The target was a LytTr DNA-binding domain protein from Ruminococcus.

Target sequence: MRVVIEKPPEGGEEELIVRVNQLSERVLELLRVIQAEDEKLMCYHEDGSLSVLCPSSVFYFESVDNRVYAYEKAEVSELKQKLYELEQRFAGTDFIRISKSMILNLAKVERFAPSFSGRFEAILQNGEKVVISRQYVPAVKKRLGL

Starting minibinder sequence: EDEEEDELLRRLLANANTKGDKARLFRLSYQRYLRELAARGEAAALAEADDEEYEEAIRAYFREQGLEPWLQADNSFETFMERLREERQ

The two are predicted to dock like this:
Amino acid sequence: MRVVIEKPPEGGEEELIVRVNQLSERVLELLRVIQAEDEKLMCYHEDGSLSVLCPSSVFYFESVDNRVYAYEKAEVSELKQKLYELEQRFAGTDFIRISKSMILNLAKVERFAPSFSGRFEAILQNGEKVVISRQYVPAVKKRLGL
Amino acid sequence: EDEEEDELLRRLLANANTKGDKARLFRLSYQRYLRELAARGEAAALAEADDEEYEEAIRAYFREQGLEPWLQADNSFETFMERLREERQ
């Protein structure tokens, strides 16, 4: 498969061109991943208002008392999607499930700190630490190519 | 990193409203507690505590840090403790 990288003409829009004989499952998955990161997330506030956020700004998603929150560097926003729906949407991206209640954005991790107890911690770019549950450690390590 | 964590904690103490905010507040406060215990060489005592001693030690620290309003507001602290106990296993 050939990859072509070009600058648009001056004033032209950026575009992604996919030229294939068939839409294979691999190509459809690549398109799904690109779309997952481009679409905004809708946030719901207690006053009934809505706002949007970019998935790229999210450090992690967490389910708390059957409500789902997106955590940015300093802000927390409620989403109406369930955690499994977010896991499906962001499959194949830097987002990965790390516990029964949390999906972590690997792009926001500064480093990992393993432990002998089976605990594995991610130290995030904003100074937070999140624990990768023991049963999820193998999947996280596989994603990291370990 | 500790400075960024402490800044986040300070901001949450000023404006923690949702259950997501409270979960983040408790998590950051616990991380600070562990850091302080480690600096004093006292981390082993907490690691060896049974579940009741473990929870009471954390509750006492949170109370000293001014978190009483969030400890009493709803079930957020109990939810936080359930997750910590699962992580200890």

All structures and effects described here are a structural model's predictions, plausible but untested by experiment.

## Design 1

Our model estimated that R11Y+Q31D left binding about the same. In binder helix 1, Tyr11 packed against target Ala74 and hydrogen-bonded to Glu75, residues the arginine had only grazed. In helix 2, however, Asp31 lost the glutamine's hydrogen bond to the target's Lys129 backbone. Gain and loss may have cancelled, and the starting design remained the parent sequence.

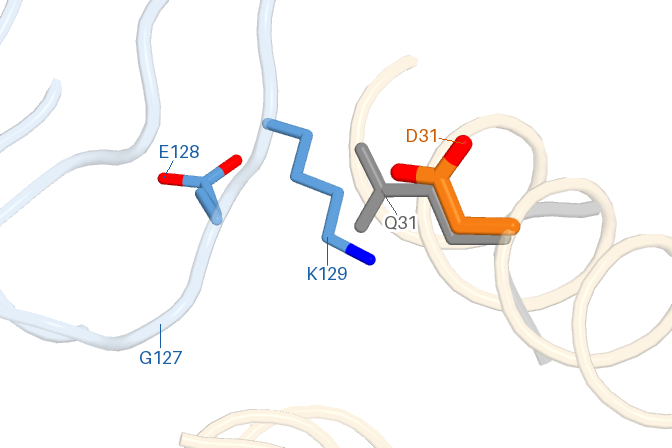
Q31D near target Gly127, Glu128 and Lys129, with the old side chain gray, the new one orange and target residues blue. Here and below, any dashes link polar atoms that lie close in one sampled model; the text goes by what most predictions agree on, which may be fewer bonds.

## Design 2

What E5Q+L8K+R11I+R27D did, basically, was sharply reduce predicted binding. The model could not place the binder reliably. In the parent sequence, Leu8 lay against target Ala74 and Glu128, while Arg27 hydrogen-bonded to target Tyr60 and formed a salt bridge with Glu62. Aspartate would probably repel that glutamate, though any of the four mutations could have contributed.

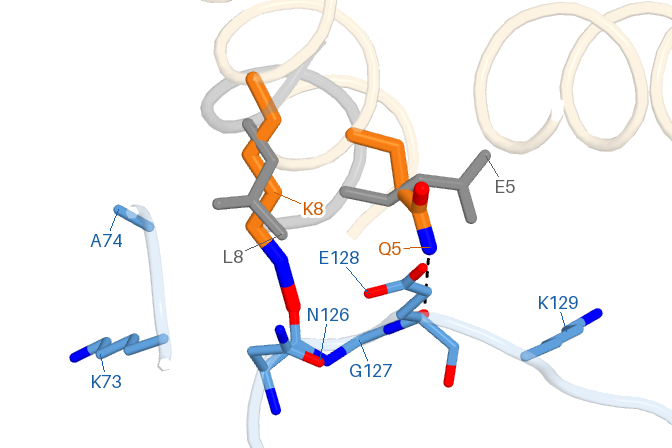
L8K and E5Q near target Ala74, Asn126, Gly127 and Glu128.

## Design 3

E5A+L34E was flagged for a predicted affinity gain. On binder helix 2, Leu34 had lacked a steady partner, whereas Glu34 formed salt bridges with target Arg119 and Lys129, apparently outweighing repulsion from nearby Glu121. The binder's small Ala5 also settled against target Gly127, as did its Glu1. Either mutation could have helped, and both entered the parent sequence.

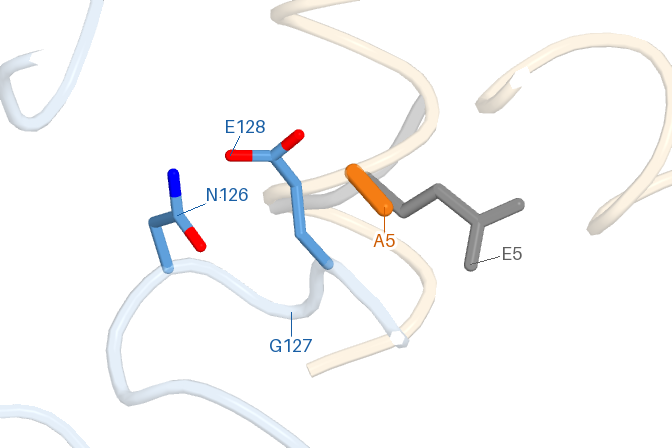
E5A beside target Asn126, Gly127 and Glu128.

## Design 4

Predictions suggested that E1K+G20N+R27E+L28Y might render the binder far less potent at binding than the parent sequence. No dependable complex emerged. The charge reversals plausibly broke the salt bridges from binder Glu1 to target Arg111 and from binder Arg27 to target Glu62. Added bulk at positions 20 and 28 may also have interfered.

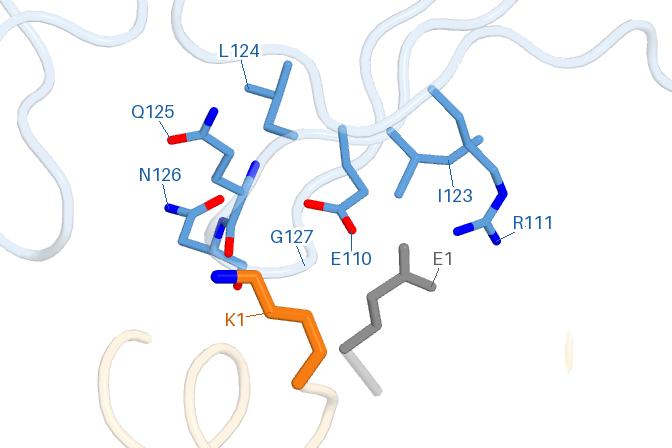
E1K, laid onto the parent sequence's pose, near target Glu110, Arg111 and Gly127.

## Design 5

Our model estimated that K19P+G20A diminished binding. At the start of binder helix 2, Pro19 touched target Val64 but gave up the lysine's salt bridge to Asp65. Ala20 kept the backbone hydrogen bond to target Tyr71 and added packing on Tyr69 and Tyr71. Yet binder Thr18, Ala23 and Leu28 all lost packing, suggesting that the helix sat less snugly.

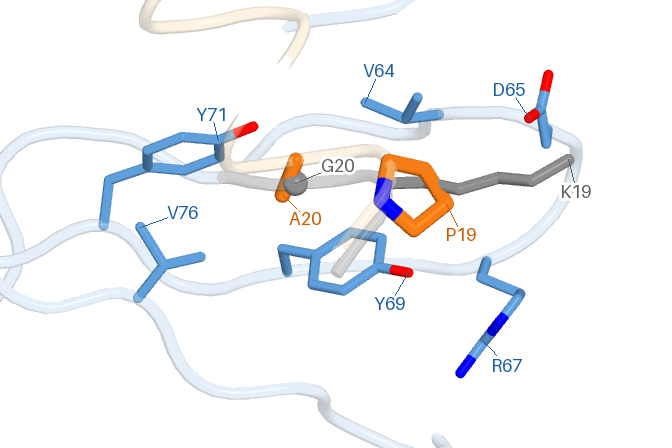
G20A and K19P near target Val64, Asp65, Tyr69 and Tyr71.

## Design 6

The predicted effect of A5H+K19L+L28N+R83N was, basically, much weaker binding. Binder Leu19 and Asn83 kept some contact but, being neutral, lost the salt bridges to target Asp65 and Glu62, respectively. His5 left target Gly127, and Asn28 only brushed target Glu128. Losing charge pairing and packing together probably explained the drop.

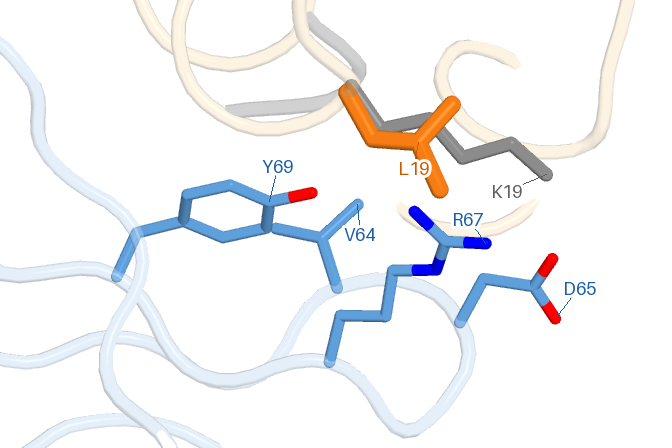
K19L near target Val64, Asp65 and Tyr69.

## Design 7

E34K+R83S drew a flag for a large predicted affinity loss. The bound arrangement was uncertain, but the old contacts suggested two causes. Lys34 brought a positive charge toward target Arg119 and Lys129. On binder helix 6, the short, neutral Ser83 replaced an arginine that had reached target Glu62, Ser101 and the Ser63 backbone.

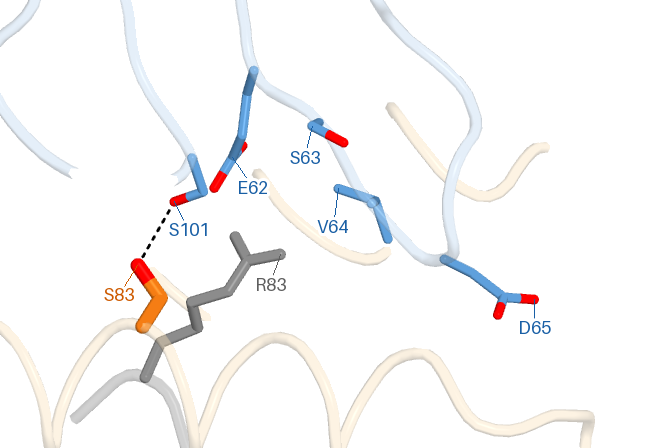
R83S near target Glu62, Ser63 and Ser101.

## Design 8

As modelled, K19M+R27I rendered the binder far less potent at binding than the parent sequence. Met19 packed on target Asp65, Arg67 and Tyr69 without a salt bridge. Ile27 could neither hydrogen-bond to target Tyr60 nor pair with Glu62. New contacts from binder Asn75 and Thr79 apparently could not make up for these polar interactions.

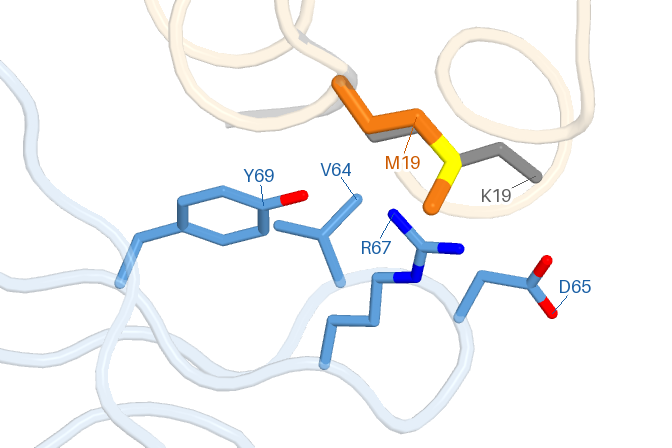
K19M near target Asp65, Arg67 and Tyr69.

## Design 9

Our model estimated that G20M+R88E greatly diminished binding. It found no convincing way to seat the binder. Gly20 had come close enough to target Tyr71 for a backbone hydrogen bond, probably leaving little room for methionine. Binder Arg88 had only skimmed target Arg134, making its mutation the less likely cause, though neither was tested alone.

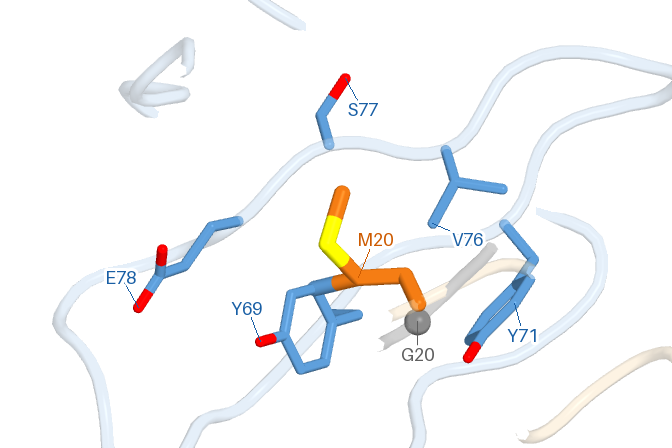
G20M near target Tyr69, Tyr71 and Val76.

## Design 10

What E7A+R83K did, basically, was leave predicted binding about where it was. Binder position 7 had no stable contact before or after. Lys83 retained the salt bridge to target Glu62 and the hydrogen bond to the Ser63 backbone, losing only Ser101. Positive charge therefore seemed more important here than arginine's particular shape. The parent sequence stayed unchanged.

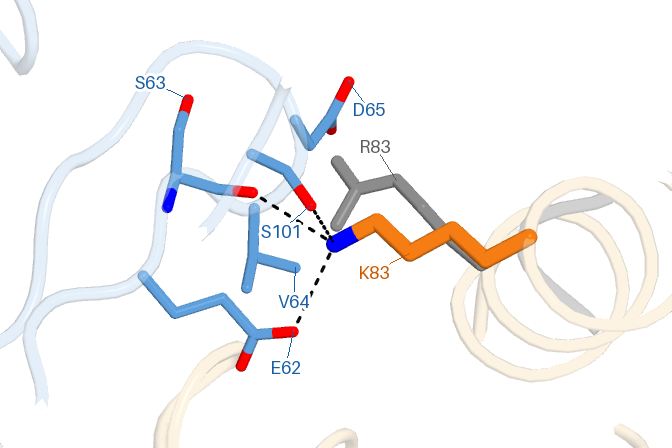
R83K near target Glu62, Ser63 and Ser101.

## Design 11

The model flagged A23V+R27K+L28F+E86M for a steep affinity loss. Lys27 kept the salt bridge to target Glu62 but lost the hydrogen bond and packing with Tyr60, hinting that charge alone was insufficient here. Val23 loosened against target Val64, Phe28 still met Glu128, and Met86 grazed Arg119. Binder Glu1, Ala5 and Thr18 also lost packing, so the cause may have been shared.

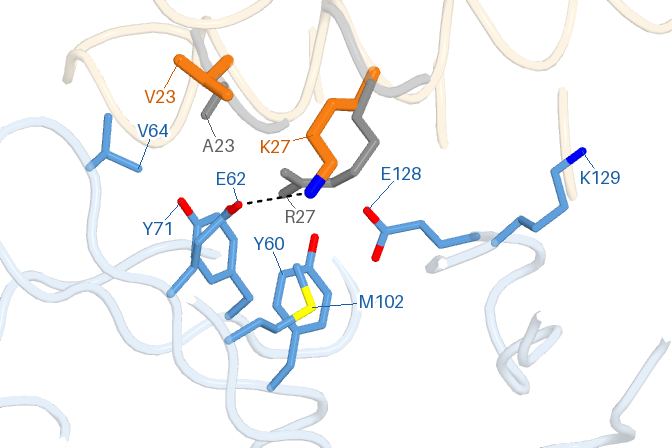
R27K and A23V near target Tyr60, Glu62 and Val64.

## Design 12

L8M+L28K was predicted to make the binder much less potent at binding than the parent sequence. Both new side chains still touched target Glu128, but Lys28 formed no salt bridge, and Met8 traded target Ala74 for Asn126. Binder Glu1 and Glu4 lost contacts too. The leucines may have helped position helix 1 in a way that more flexible side chains could not.

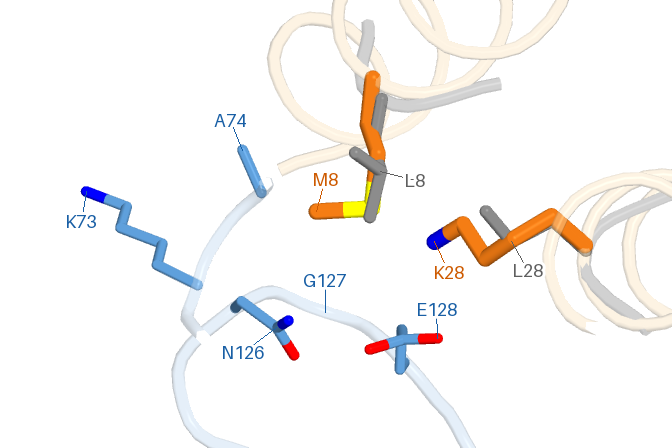
L8M and L28K near target Ala74, Asn126 and Glu128.

## Design 13

Our model estimated that N17Q+R24K+L28I+N75G weakened binding severely. On binder helix 2, Lys24 preserved packing on target Tyr71 and the Glu128 salt bridge. However, it lost hydrogen bonds to target Tyr60 and the backbone of Glu72, Lys73 and Ala74, a network that probably needed arginine's broad guanidinium group. Binder Ile28 kept its packing, while positions 17 and 75 lost only faint contacts.

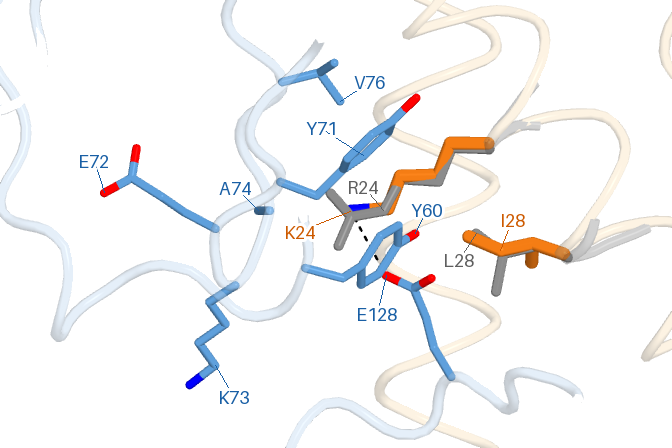
R24K and L28I near target Tyr60, Tyr71, Glu72 and Glu128.

## Design 14

In essence, A5V+R24W cut predicted binding sharply. Val5 still rested on target Gly127. Trp24 packed widely and hydrogen-bonded to target Tyr60 and Glu128, but lacked the arginine's salt bridge and its bonds to the target's loop backbone. More contact surface seemed a poor substitute for those specific interactions.

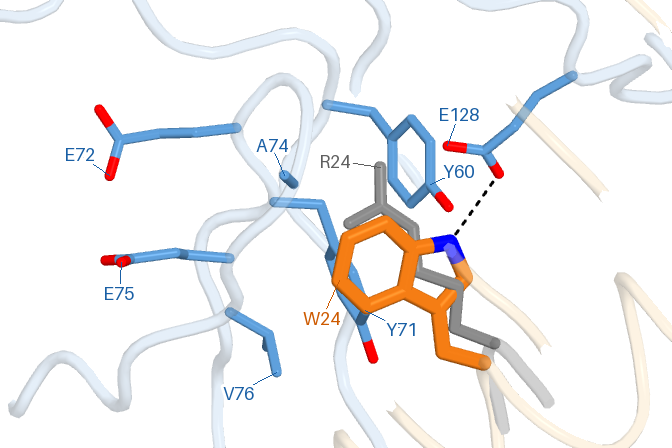
R24W near target Tyr60, Tyr71, Val76 and Glu128.

## Design 15

The flag on E1K+E4Q+R24Y+E34Q was a large predicted loss of affinity. With no trustworthy complex, only the old contacts offered an explanation. Binder Glu1, Arg24 and Glu34 had all formed salt bridges, and reversing or removing their charges probably cost too many anchors at once.

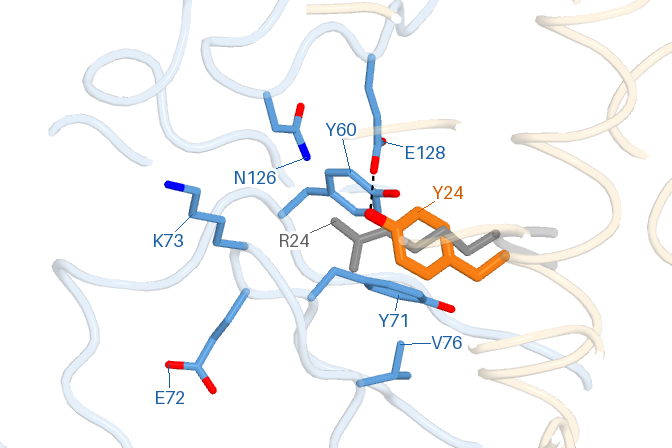
R24Y near target Tyr60, Tyr71 and Glu128.

## Design 16

By the model's estimate, E1R+E4A+L8K+E34Q might leave the binder far less potent at binding than the parent sequence. Arg1 and Ala4 made no lasting contact, and Lys8 lost the leucine's packing on target Ala74 and Glu128. Gln34, similar to glutamate in shape but neutral, no longer engaged target Arg119 or Lys129, consistent with a need for negative charge there.

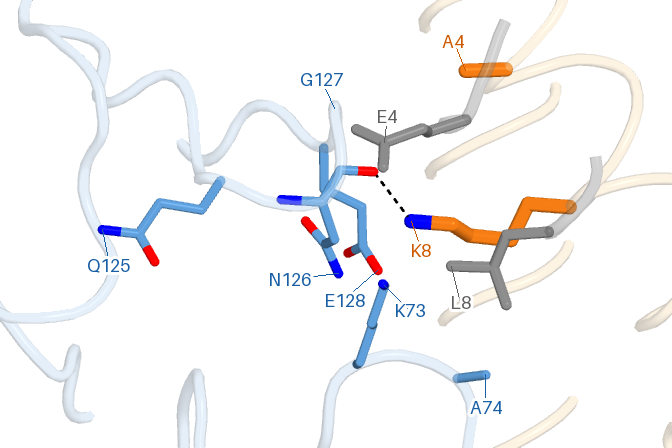
L8K and E4A near target Lys73, Ala74, Asn126 and Glu128.

## Design 17

Our model estimated that E1G+D21E boosted binding. On binder helix 2, the longer Glu21 packed against target Val76, which aspartate had scarcely reached. Gly1 gave up a salt bridge to target Arg111 but also removed a negative charge near Glu110. The added reach, the relieved repulsion or both may have helped, even though binder Leu28 lost its packing. Both mutations joined the parent sequence.

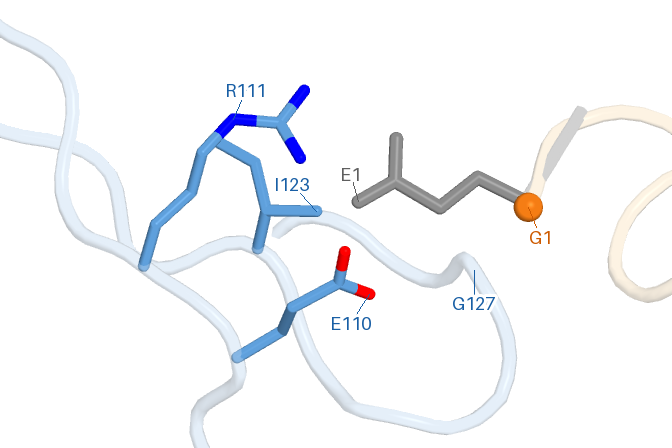
E1G near target Glu110, Arg111 and Gly127.

## Design 18

What A23V+Q31N+Y54A+L71M did, basically, was boost predicted binding. Val23 kept packing on target Val64, and the shorter Asn31 held the target's Lys129 backbone while releasing Gly127 and Glu128. Binder positions 54 and 71 stayed out of steady contact.

Elsewhere, binder Arg27 gained a salt bridge to target Glu128, and Ala5 gained a backbone hydrogen bond to target Asn126, although binder Leu8 and Lys19 lost some packing. This suggested a subtle reseating that could not be traced to one mutation. All four entered the parent sequence.

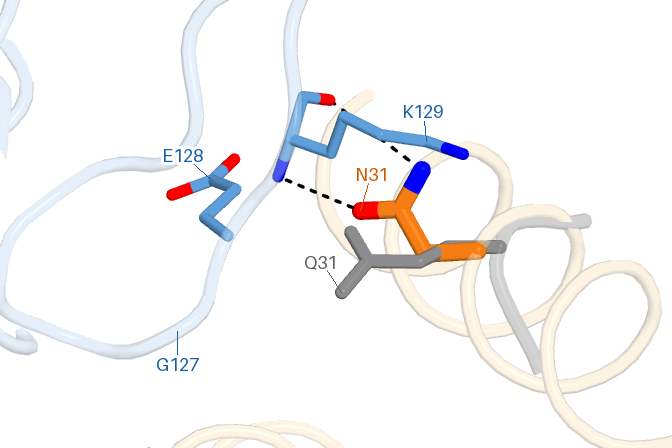
Q31N beside target Gly127, Glu128 and Lys129.

## Design 19

R24F+N31R was flagged for a major loss of predicted affinity. The model could not settle on a bound structure. Phenylalanine offered neither the charge nor the hydrogen-bond donors that binder Arg24 had used, and Arg31 probably put a long, positive side chain against target Lys129. Neither mutation was kept.

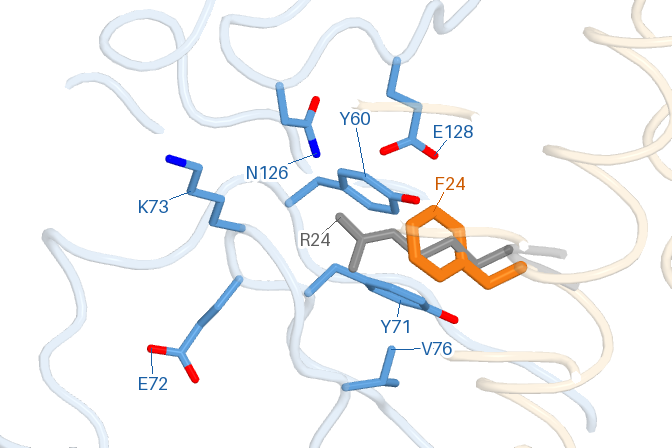
R24F near target Tyr71, Glu72, Lys73 and Glu128.

## The final design and the target's preferences

Design 18 was the best overall. It carried E1G+E5A+D21E+A23V+Q31N+L34E+Y54A+L71M and was predicted to bind far better than the starting design, with a confidently modelled interface.

Final sequence: GDEEADELLRRLLANANTKGEKVRLFRLSYNRYERELAARGEAAALAEADDEEAEEAIRAYFREQGLEPWMQADNSFETFMERLREERQ

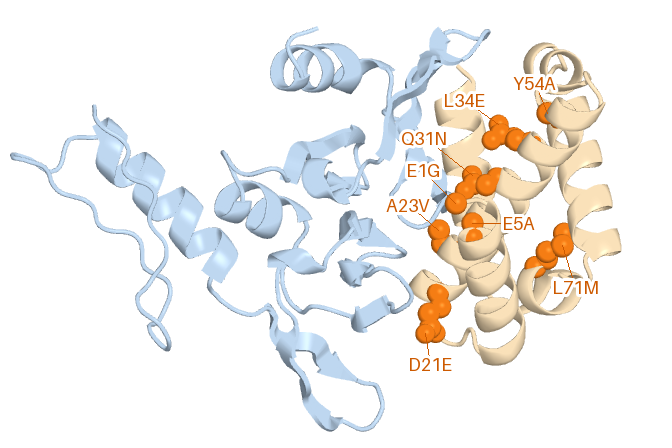
The final complex, with the target pale blue, the binder pale orange and side chains that differ from the start as orange spheres.

The predictions favored an interface carried by binder helix 2, supported by helices 1 and 6, with charges matched to the target's. Because mutations always came in groups, these preferences remained inferences. At the center, Arg24 engaged target Tyr71, Glu128 and the backbone of Glu72 and Lys73, while Arg27 engaged target Tyr60, Glu62 and Glu128. Around them, the model favored lysine at 19 for target Asp65, arginine or lysine at 83 for target Glu62, and glutamate at 34 for target Arg119 and Lys129.

Close approaches suited small binder residues: glycine at 20 by target Tyr71 and alanine at 5 by target Gly127. The best design also kept leucines at 8 and 28, with Glu21 reaching target Val76, Val23 covering target Val64 and Asn31 bonding to the target's Lys129 backbone.

The predictions argued against replacing either central arginine, even with lysine, and against enlarging position 20, putting lysine in place of the interface leucines, or removing the charges at 19, 34 and 83.